The target is a Mini-ribonuclease 3-like protein from Fusobacteriales.

Target sequence: MDNVDFSKDIRDYSGLELAFLGDAIWELEIRKYYLQFGYNIPTLNKYVKAKVNAKYQSLIYKKIINDLDEEFKVIGKRAKNSNIKTFPRSCTVMEYKEATALEAIIGAMYLLKKEEEIKKIINIVIKGE

Starting antibody Fv, numbered sequentially along each chain: VH: QVQLQESGPGLVAPSQSLSITCTVSGFSLSDRAVNWVRQPPGKGLEWLGMILRNGGTLYNSALKSRLSISKDNSKSQVFLKMNSLHTDDTARYYCARGEDPYLLYWGQGTTVTVSS VL: DIVLTQSPASLSASVGETVTITCRASGNEDADVAWYQQKQGKSPQLLVYYPDNLEDGVPSRFSGSGSGTQYSLKINSLQPDDFGSYYCQHDYYGRYTFGGGTKLEIK

Here is the predicted structure of the unmutated complex.
């Protein structure tokens, strides 16, 4: 999947475009973790759902944001301040914006090939269990 | 056909370490997680932790500082280690497995007595 | 952390009676409760999982019920073989918790 050409400057992507990519990366890492339990698929889906929703991602964003390098703080702020017109009923406006910020940070880390930084964040999910 | 069997030291002194081996058959440790559960004499069941397909671990939060679970897939063995034993760690120790978070297959358990 | 409160802690009943054991989960999320039987000197055996599915080979006189934070195991027409201890169990995203147990004695 690394055959796709990406722009060499992550500033070419909007905060929402980074969050679009980061949503998939976050879910992939969470699914990879729960796959290790060897349970039936309905149970794995239940576990994954609990860790990929906006309320949970907002919690993680708040835990990590102050410890990130400035470049990622800027990326998160840009995504959080994006003009989002539609919000899920399952979370507050701020929770959704913070979840979007987390996803944008994850997307940026992926494009910058900083997968170890992604793993550090995923480990907070794993160890906080 | 799924079977689990525990093997442990029987008697161990306080402050020492406990090591128990769970030998499995009828499935691969690369396919299923394995759990540890203990039961003090005359008391209830207490979940200790589990080891995942990839070797990752989860522990009972009250005991995690003293527990270590590991495995050797090629030998079909799971290992429980508990440090700094107290007399209230006296219990029957089980390994167990399921295909959901319900423990369908249990070993017979092995009794460990922590006594001077 | 989820705490399971199981009651009663012990119970005496006659052959042919019907008994009910309860399990209440702390917190405000739905609990998925399983039930185990343990005969003296033996390993636990799964009876019922989430919340009313009988494991293969379990007699139909056993039944589970419940939702939310309240769960029950019912045993109709007690048989001498039903003597032993019973435990409820919850899974909280990979972390297991057992109830305190119920010792069932047959008169």

All structures and binding effects here are computed, not measured, and may be mistaken.

## Light-chain Tyr96

With light-chain p.Tyr96Ile, is predicted binding tightened or loosened? Tightened, by the look of it. This CDR-L3 tyrosine hydrogen-bonds to the target's Tyr39, while isoleucine makes no lasting contact. Heavy-chain Asp100 gains a bond to the target's Asn40 backbone, which may compensate. This mutant becomes the parent sequence.

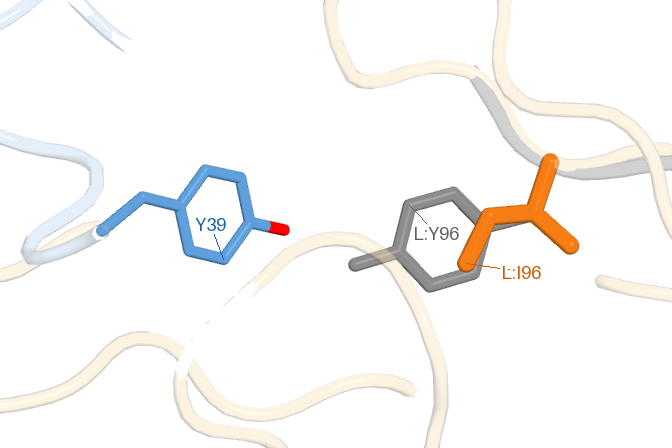
Light-chain p.Tyr96Ile near target Tyr39, with the old side chain gray, the new one orange and target residues blue. Here and below, any dashes link polar atoms that lie close in one sampled model; the text follows the consensus of the predictions, so the two can differ.

## Heavy-chain 31, 33 and 100, light-chain 91

Consider heavy-chain p.Asp31Gly + p.Ala33Leu + p.Asp100Thr with light-chain p.Asp91Glu. Does this raise, lower or preserve predicted binding? It lowers it. Leu33 packs against the target's Phe37 and Tyr39, and Glu91 reaches its Lys46 for a salt bridge. But Thr100 loses aspartate's hydrogen bonds to target Asn40 and Thr43. No single change can be blamed.

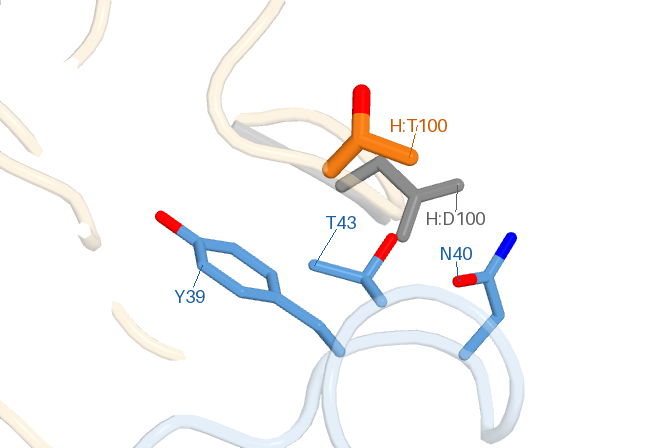
Heavy-chain p.Asp100Thr with target Tyr39, Asn40 and Thr43.

## Heavy-chain 32, 33 and 52, light-chain 93

Might heavy-chain p.Arg32Asn + p.Ala33Trp + p.Leu52Met with light-chain p.Tyr93Asp be expected to bind more poorly? Yes, far more poorly. Trp33 and Met52 both contact the target's Phe37. Asp93 trades packing against target Tyr47 and Ala50 for a hydrogen bond to Tyr34 and a salt bridge to Lys51. The new polar contacts may not repay the lost ring, though any of the changes could be responsible.

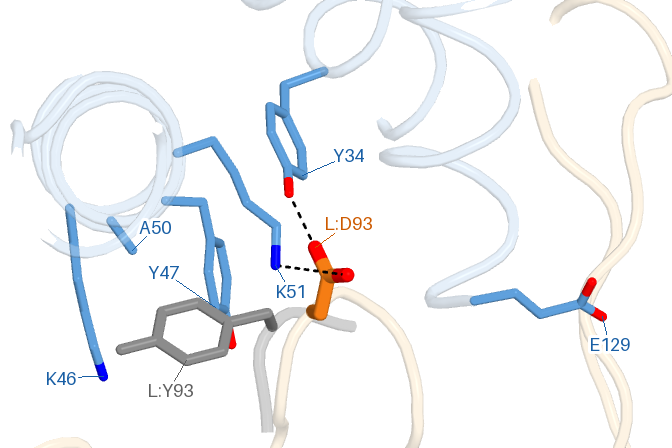
Light-chain p.Tyr93Asp among target Tyr34, Tyr47, Ala50 and Lys51.

## Light-chain Tyr93

Does light-chain p.Tyr93Phe tighten or loosen the modelled binding? It appears to loosen it. Only a hydroxyl goes, yet the antibody shifts, and the ring leaves target Tyr47 and Ala50 for a largely hydrophobic patch including Ile30, Tyr33, Tyr34 and Ile126. Heavy-chain Glu99 and Asp100 lose their bonds to the target's Asn40 backbone, so the ring's new seat may come at the expense of CDR-H3.

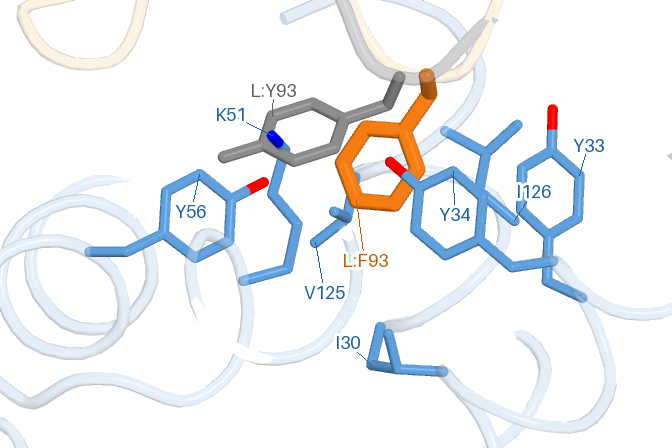
Light-chain p.Tyr93Phe near target Ile30, Tyr33, Tyr34 and Ile126, with the old binder laid onto the new pose.

## Heavy-chain 53 and 99, light-chain 93 and 95

Take heavy-chain p.Arg53Leu + p.Glu99Lys with light-chain p.Tyr93Phe + p.Arg95Tyr. Is predicted binding raised, lowered or preserved? Roughly preserved. The pose shifts again, placing Phe93 in much the same patch. Leu53 keeps the backbone bond to target Gln36 and adds packing on Phe37 and Gly38, while Lys99 and Tyr95 give up their predecessors' bonds to target Asn40 and Glu129. Gains and losses seem to cancel, and the parent sequence stays.

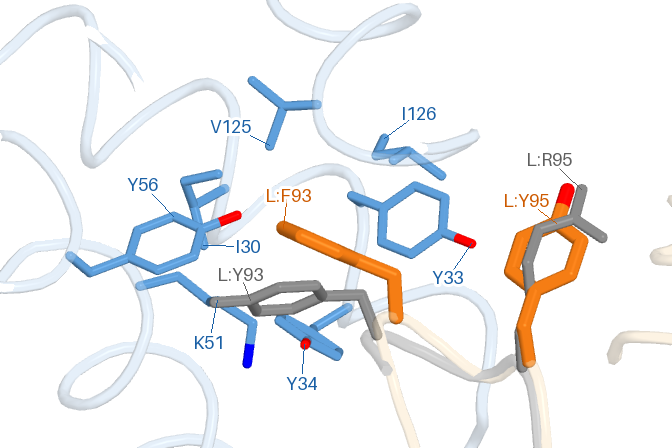
Light-chain p.Tyr93Phe + p.Arg95Tyr near target Tyr33, Tyr34 and Ile126, with the old binder laid onto the new pose.

## Heavy-chain 52, 100 and 101, light-chain 95

Should we expect poorer binding from heavy-chain p.Leu52Tyr + p.Asp100Met + p.Pro101Trp with light-chain p.Arg95Lys? Yes, much poorer. The original heavy-chain residues lie against target Gln36, Phe37, Tyr39, Asn40 and Thr43, and all their replacements are bulkier. Crowding is plausible, but the mutant's position is too uncertain to read contacts from.

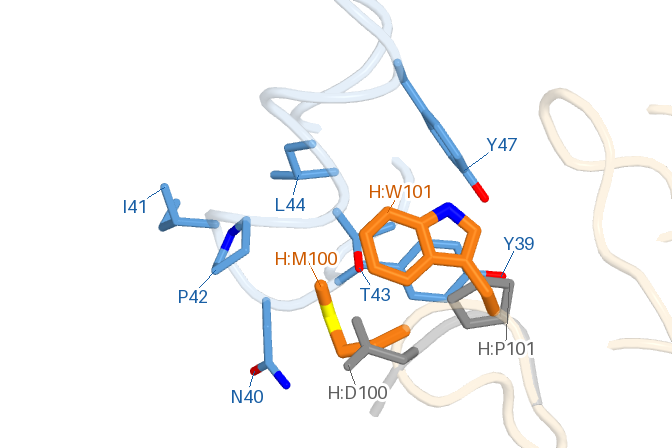
Heavy-chain p.Pro101Trp + p.Asp100Met near target Tyr39, Asn40 and Thr43, with the mutant laid onto the parent's pose.

## Heavy-chain 52, 99 and 100, light-chain 91

With heavy-chain p.Leu52Phe + p.Glu99Asp + p.Asp100Ser and light-chain p.Asp91Ala, is predicted binding tighter or looser? Far looser. Phe52 adds contact with target Tyr33, and Asp99 still bonds to Asn40. However, Ser100 drops the hydrogen bonds to target Asn40 and Thr43, and Ala91 cannot keep the one to Tyr47. Light-chain Tyr93 also slips off that target ring. These effects cannot be separated here.

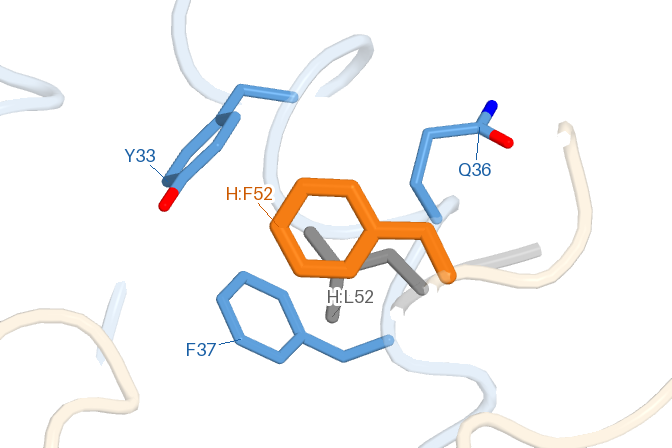
Heavy-chain p.Leu52Phe with target Tyr33, Gln36 and Phe37.

## Heavy-chain Leu52

Consider heavy-chain p.Leu52Ile. Does it raise, lower or preserve predicted binding? It lowers it sharply. Both isomers pack against target Gln36 and Phe37 from CDR-H2. Farther off, heavy-chain Asp100 and Pro101 lose contacts with target Thr43, and light-chain Gly94 loses its bond to Tyr47. Isoleucine branches closer to the backbone, which may disturb how the antibody sits.

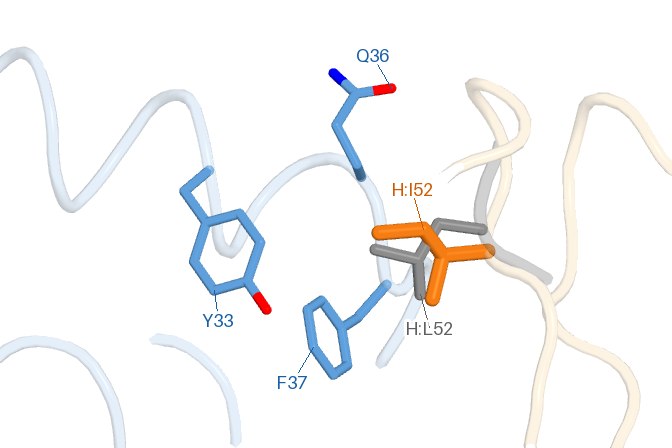
Heavy-chain p.Leu52Ile with target Tyr33, Gln36 and Phe37.

## Heavy-chain Asp100

Might heavy-chain p.Asp100Ser alone be expected to bind more poorly? No, binding should be similar. Aspartate hydrogen-bonds to target Asn40 and Thr43, whereas serine only grazes them. Those bonds may be worth little overall, perhaps because a carboxylate must shed water to form them. The parent sequence keeps aspartate.

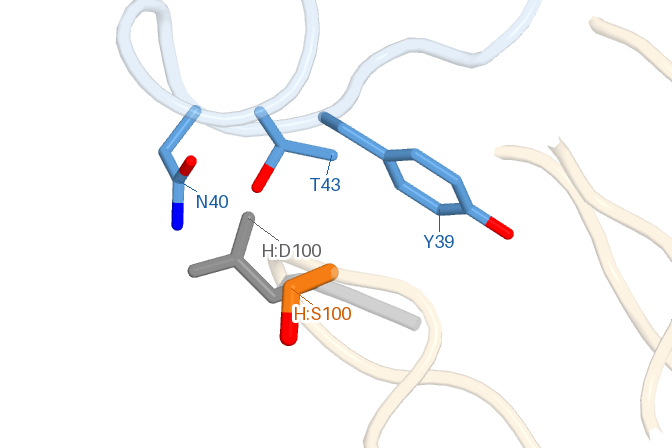
Heavy-chain p.Asp100Ser with target Tyr39, Asn40 and Thr43.

## Heavy-chain Arg32

Is modelled binding tightened or loosened by heavy-chain p.Arg32Tyr? Greatly loosened, it seems. This CDR-H1 arginine only brushes target Gly38, and tyrosine has no stable contact, so local contacts don't explain the drop. The effect may be indirect: bonds rearrange elsewhere, with heavy-chain Glu99 releasing target Asn40 and Asp100 releasing Thr43.

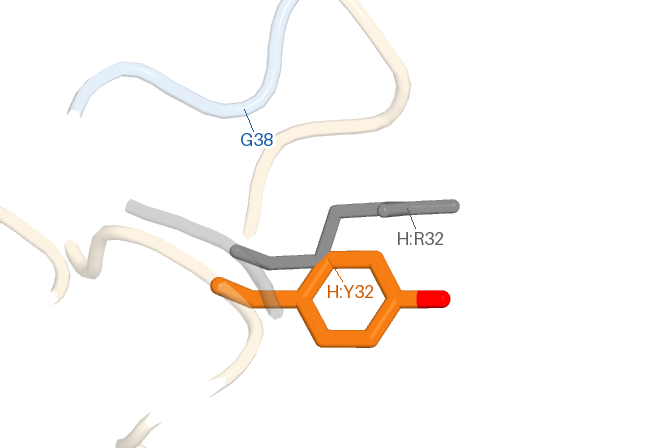
Heavy-chain p.Arg32Tyr near target Gly38.

## Heavy-chain Pro101

Take heavy-chain p.Pro101Thr. Does predicted binding rise, fall or hold? It rises. Threonine packs against target Tyr39 and Thr43 as proline does. Light-chain Asp91 gains packing on target Tyr39 and hydrogen bonds to Tyr39 and Tyr47, while backbone bonds from heavy-chain Glu99 and light-chain Gly94 to target Asn40 and Tyr47 disappear. Removing proline's constraint may let the loops settle better. This mutant is the new parent sequence.

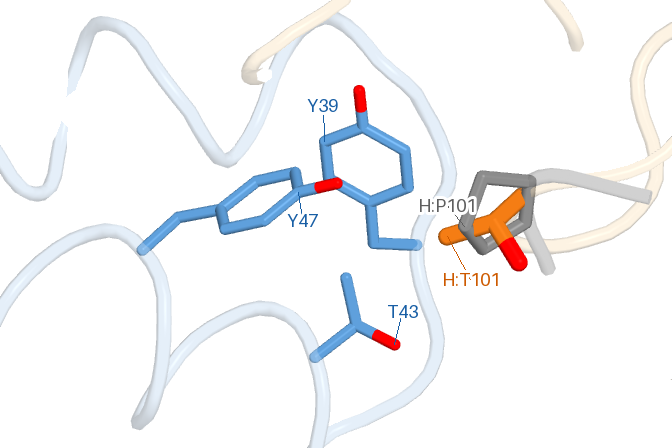
Heavy-chain p.Pro101Thr with target Tyr39, Thr43 and Tyr47.

## Heavy-chain 53 and 101, light-chain 30 and 32

Would heavy-chain p.Arg53Ser + p.Thr101Asn with light-chain p.Asp30Leu + p.Asp32Arg be expected to bind more poorly? Yes, by a wide margin. Ser53 bonds to target Gln36 but loses arginine's bonds to the Leu35 and Gln36 backbone. Asn101 bonds to target Phe37 and Tyr39 but leaves Thr43. The light chain loses two negative charges near target Lys46, including the Asp32 salt bridge, which plausibly contributes.

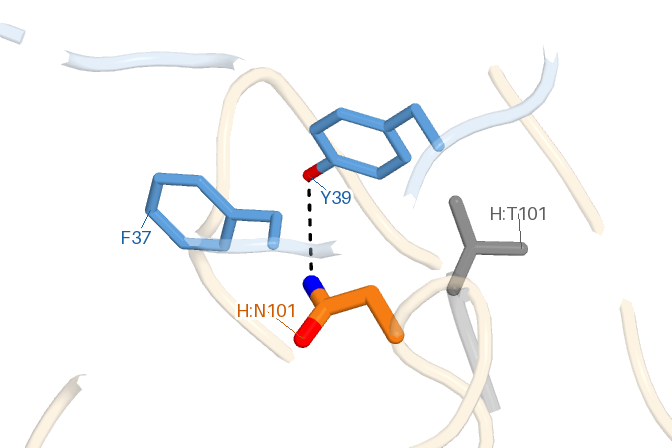
Heavy-chain p.Thr101Asn with target Phe37 and Tyr39, with the old binder laid onto the new pose.

## An amide at heavy-chain 100

With heavy-chain p.Asp100Asn, is predicted binding tightened or loosened? Seemingly neither. The similarly sized asparagine still packs on target Asn40 and bonds to its backbone and to Thr43, losing only the bond to the Asn40 side chain. The negative charge looks dispensable, and the parent sequence is unchanged.

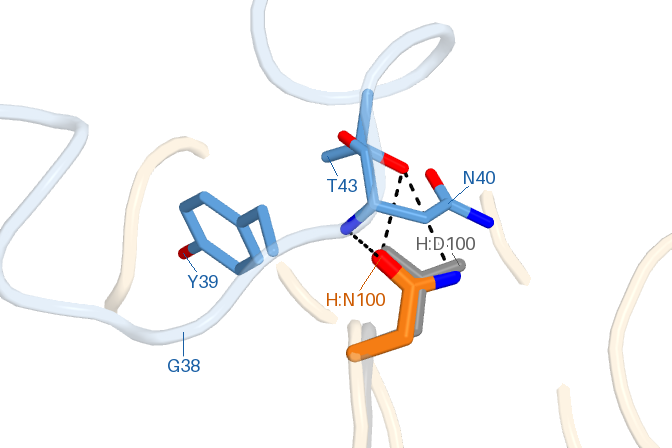
Heavy-chain p.Asp100Asn with target Tyr39, Asn40 and Thr43.

## A ring at heavy-chain 100

Consider heavy-chain p.Asp100Tyr. Does it raise, lower or preserve predicted binding? It lowers it. Tyrosine packs against target Tyr39 and Asn40 but makes none of aspartate's hydrogen bonds. Since serine loses them too without penalty, bulk is the likelier problem.

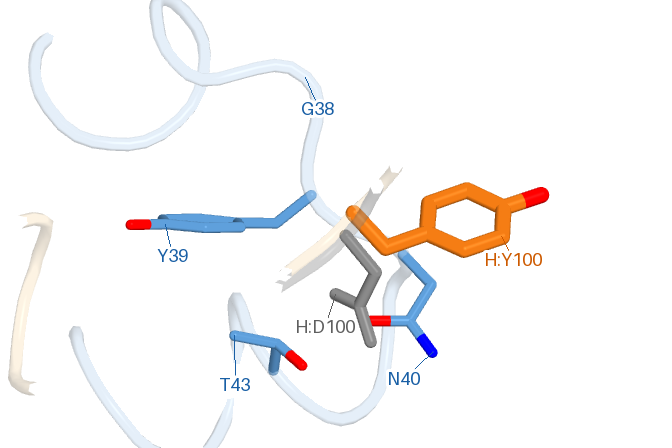
Heavy-chain p.Asp100Tyr with target Tyr39, Asn40 and Thr43.

## Heavy-chain 98, light-chain 92, 93 and 95

Might heavy-chain p.Gly98Leu with light-chain p.Tyr92Asp + p.Tyr93Phe + p.Arg95Tyr be expected to bind more poorly? No, it should bind better. Leu98 puts a hydrophobic side chain against target Phe37, where glycine offers none. Phe93 this time stays on target Tyr47, Ala50 and Lys51 and adds Tyr34. Asp92 and Tyr95 make only glancing contact. The extra packing may explain the gain, but the credit belongs to the set, which carries forward into the parent sequence.

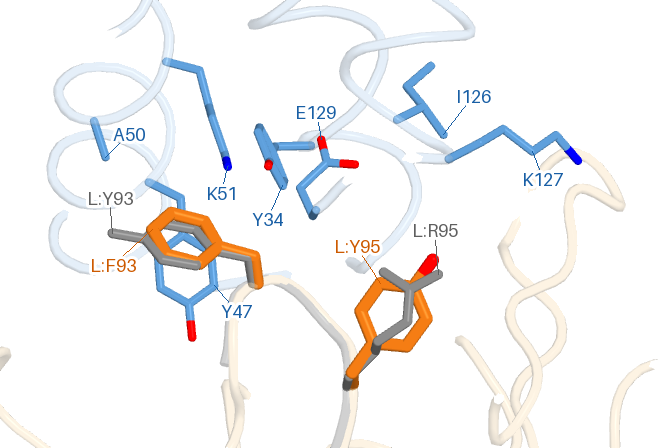
Light-chain p.Tyr93Phe + p.Arg95Tyr near target Tyr34, Tyr47, Lys51 and Ile126.

## Light-chain Gly94

Does light-chain p.Gly94Met tighten or loosen predicted binding? It appears to loosen it severely. Glycine's backbone bonds to target Tyr39, whereas methionine packs against Tyr33, Phe37 and Ile126. Light-chain Asp91 also loses its hold on target Tyr39, and Phe93 leaves Tyr34. Accommodating a side chain here probably distorts CDR-L3.

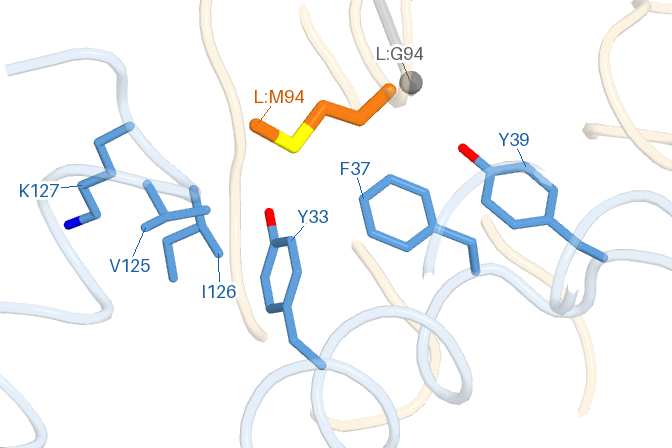
Light-chain p.Gly94Met among target Tyr33, Phe37, Tyr39 and Ile126.

## What this target wants

The best design carries heavy-chain p.Gly98Leu + p.Pro101Thr and light-chain p.Tyr92Asp + p.Tyr93Phe + p.Arg95Tyr + p.Tyr96Ile. It is predicted to bind far better than the starting antibody, with a confidently modelled interface.

Final sequence: VH: QVQLQESGPGLVAPSQSLSITCTVSGFSLSDRAVNWVRQPPGKGLEWLGMILRNGGTLYNSALKSRLSISKDNSKSQVFLKMNSLHTDDTARYYCARLEDTYLLYWGQGTTVTVSS VL: DIVLTQSPASLSASVGETVTITCRASGNEDADVAWYQQKQGKSPQLLVYYPDNLEDGVPSRFSGSGSGTQYSLKINSLQPDDFGSYYCQHDDFGYITFGGGTKLEIK

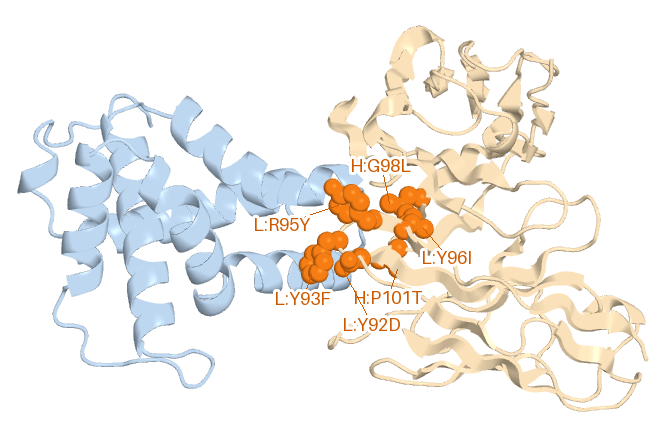
The final complex, with the target pale blue, the binder pale orange and side chains that differ from the start as orange spheres.

The predictions favor aliphatic packing around target Phe37, supplied by heavy-chain Met50, Leu52, Leu58 and Leu98, with heavy-chain Arg53 and Asn54 bonding to the neighboring Leu35 and Gln36. Against target Tyr39, Asn40 and Thr43, they favor a small polar residue at heavy-chain 100 and threonine over proline at 101.

On the light chain, the favored design keeps Asp32 paired with target Lys46, Asp91 bonded to Tyr39 and Tyr47, and an aromatic ring at 93 against Tyr47, Ala50 and Lys51. Phenylalanine there is favorable only in combination. Position 94 does best as glycine, and 96 prefers isoleucine to tyrosine.

The changes to avoid are isoleucine at heavy-chain 52, tyrosine at heavy-chain 32 or 100, and methionine at light-chain 94. New contacts often fail to improve predicted binding when existing ones are lost along the way.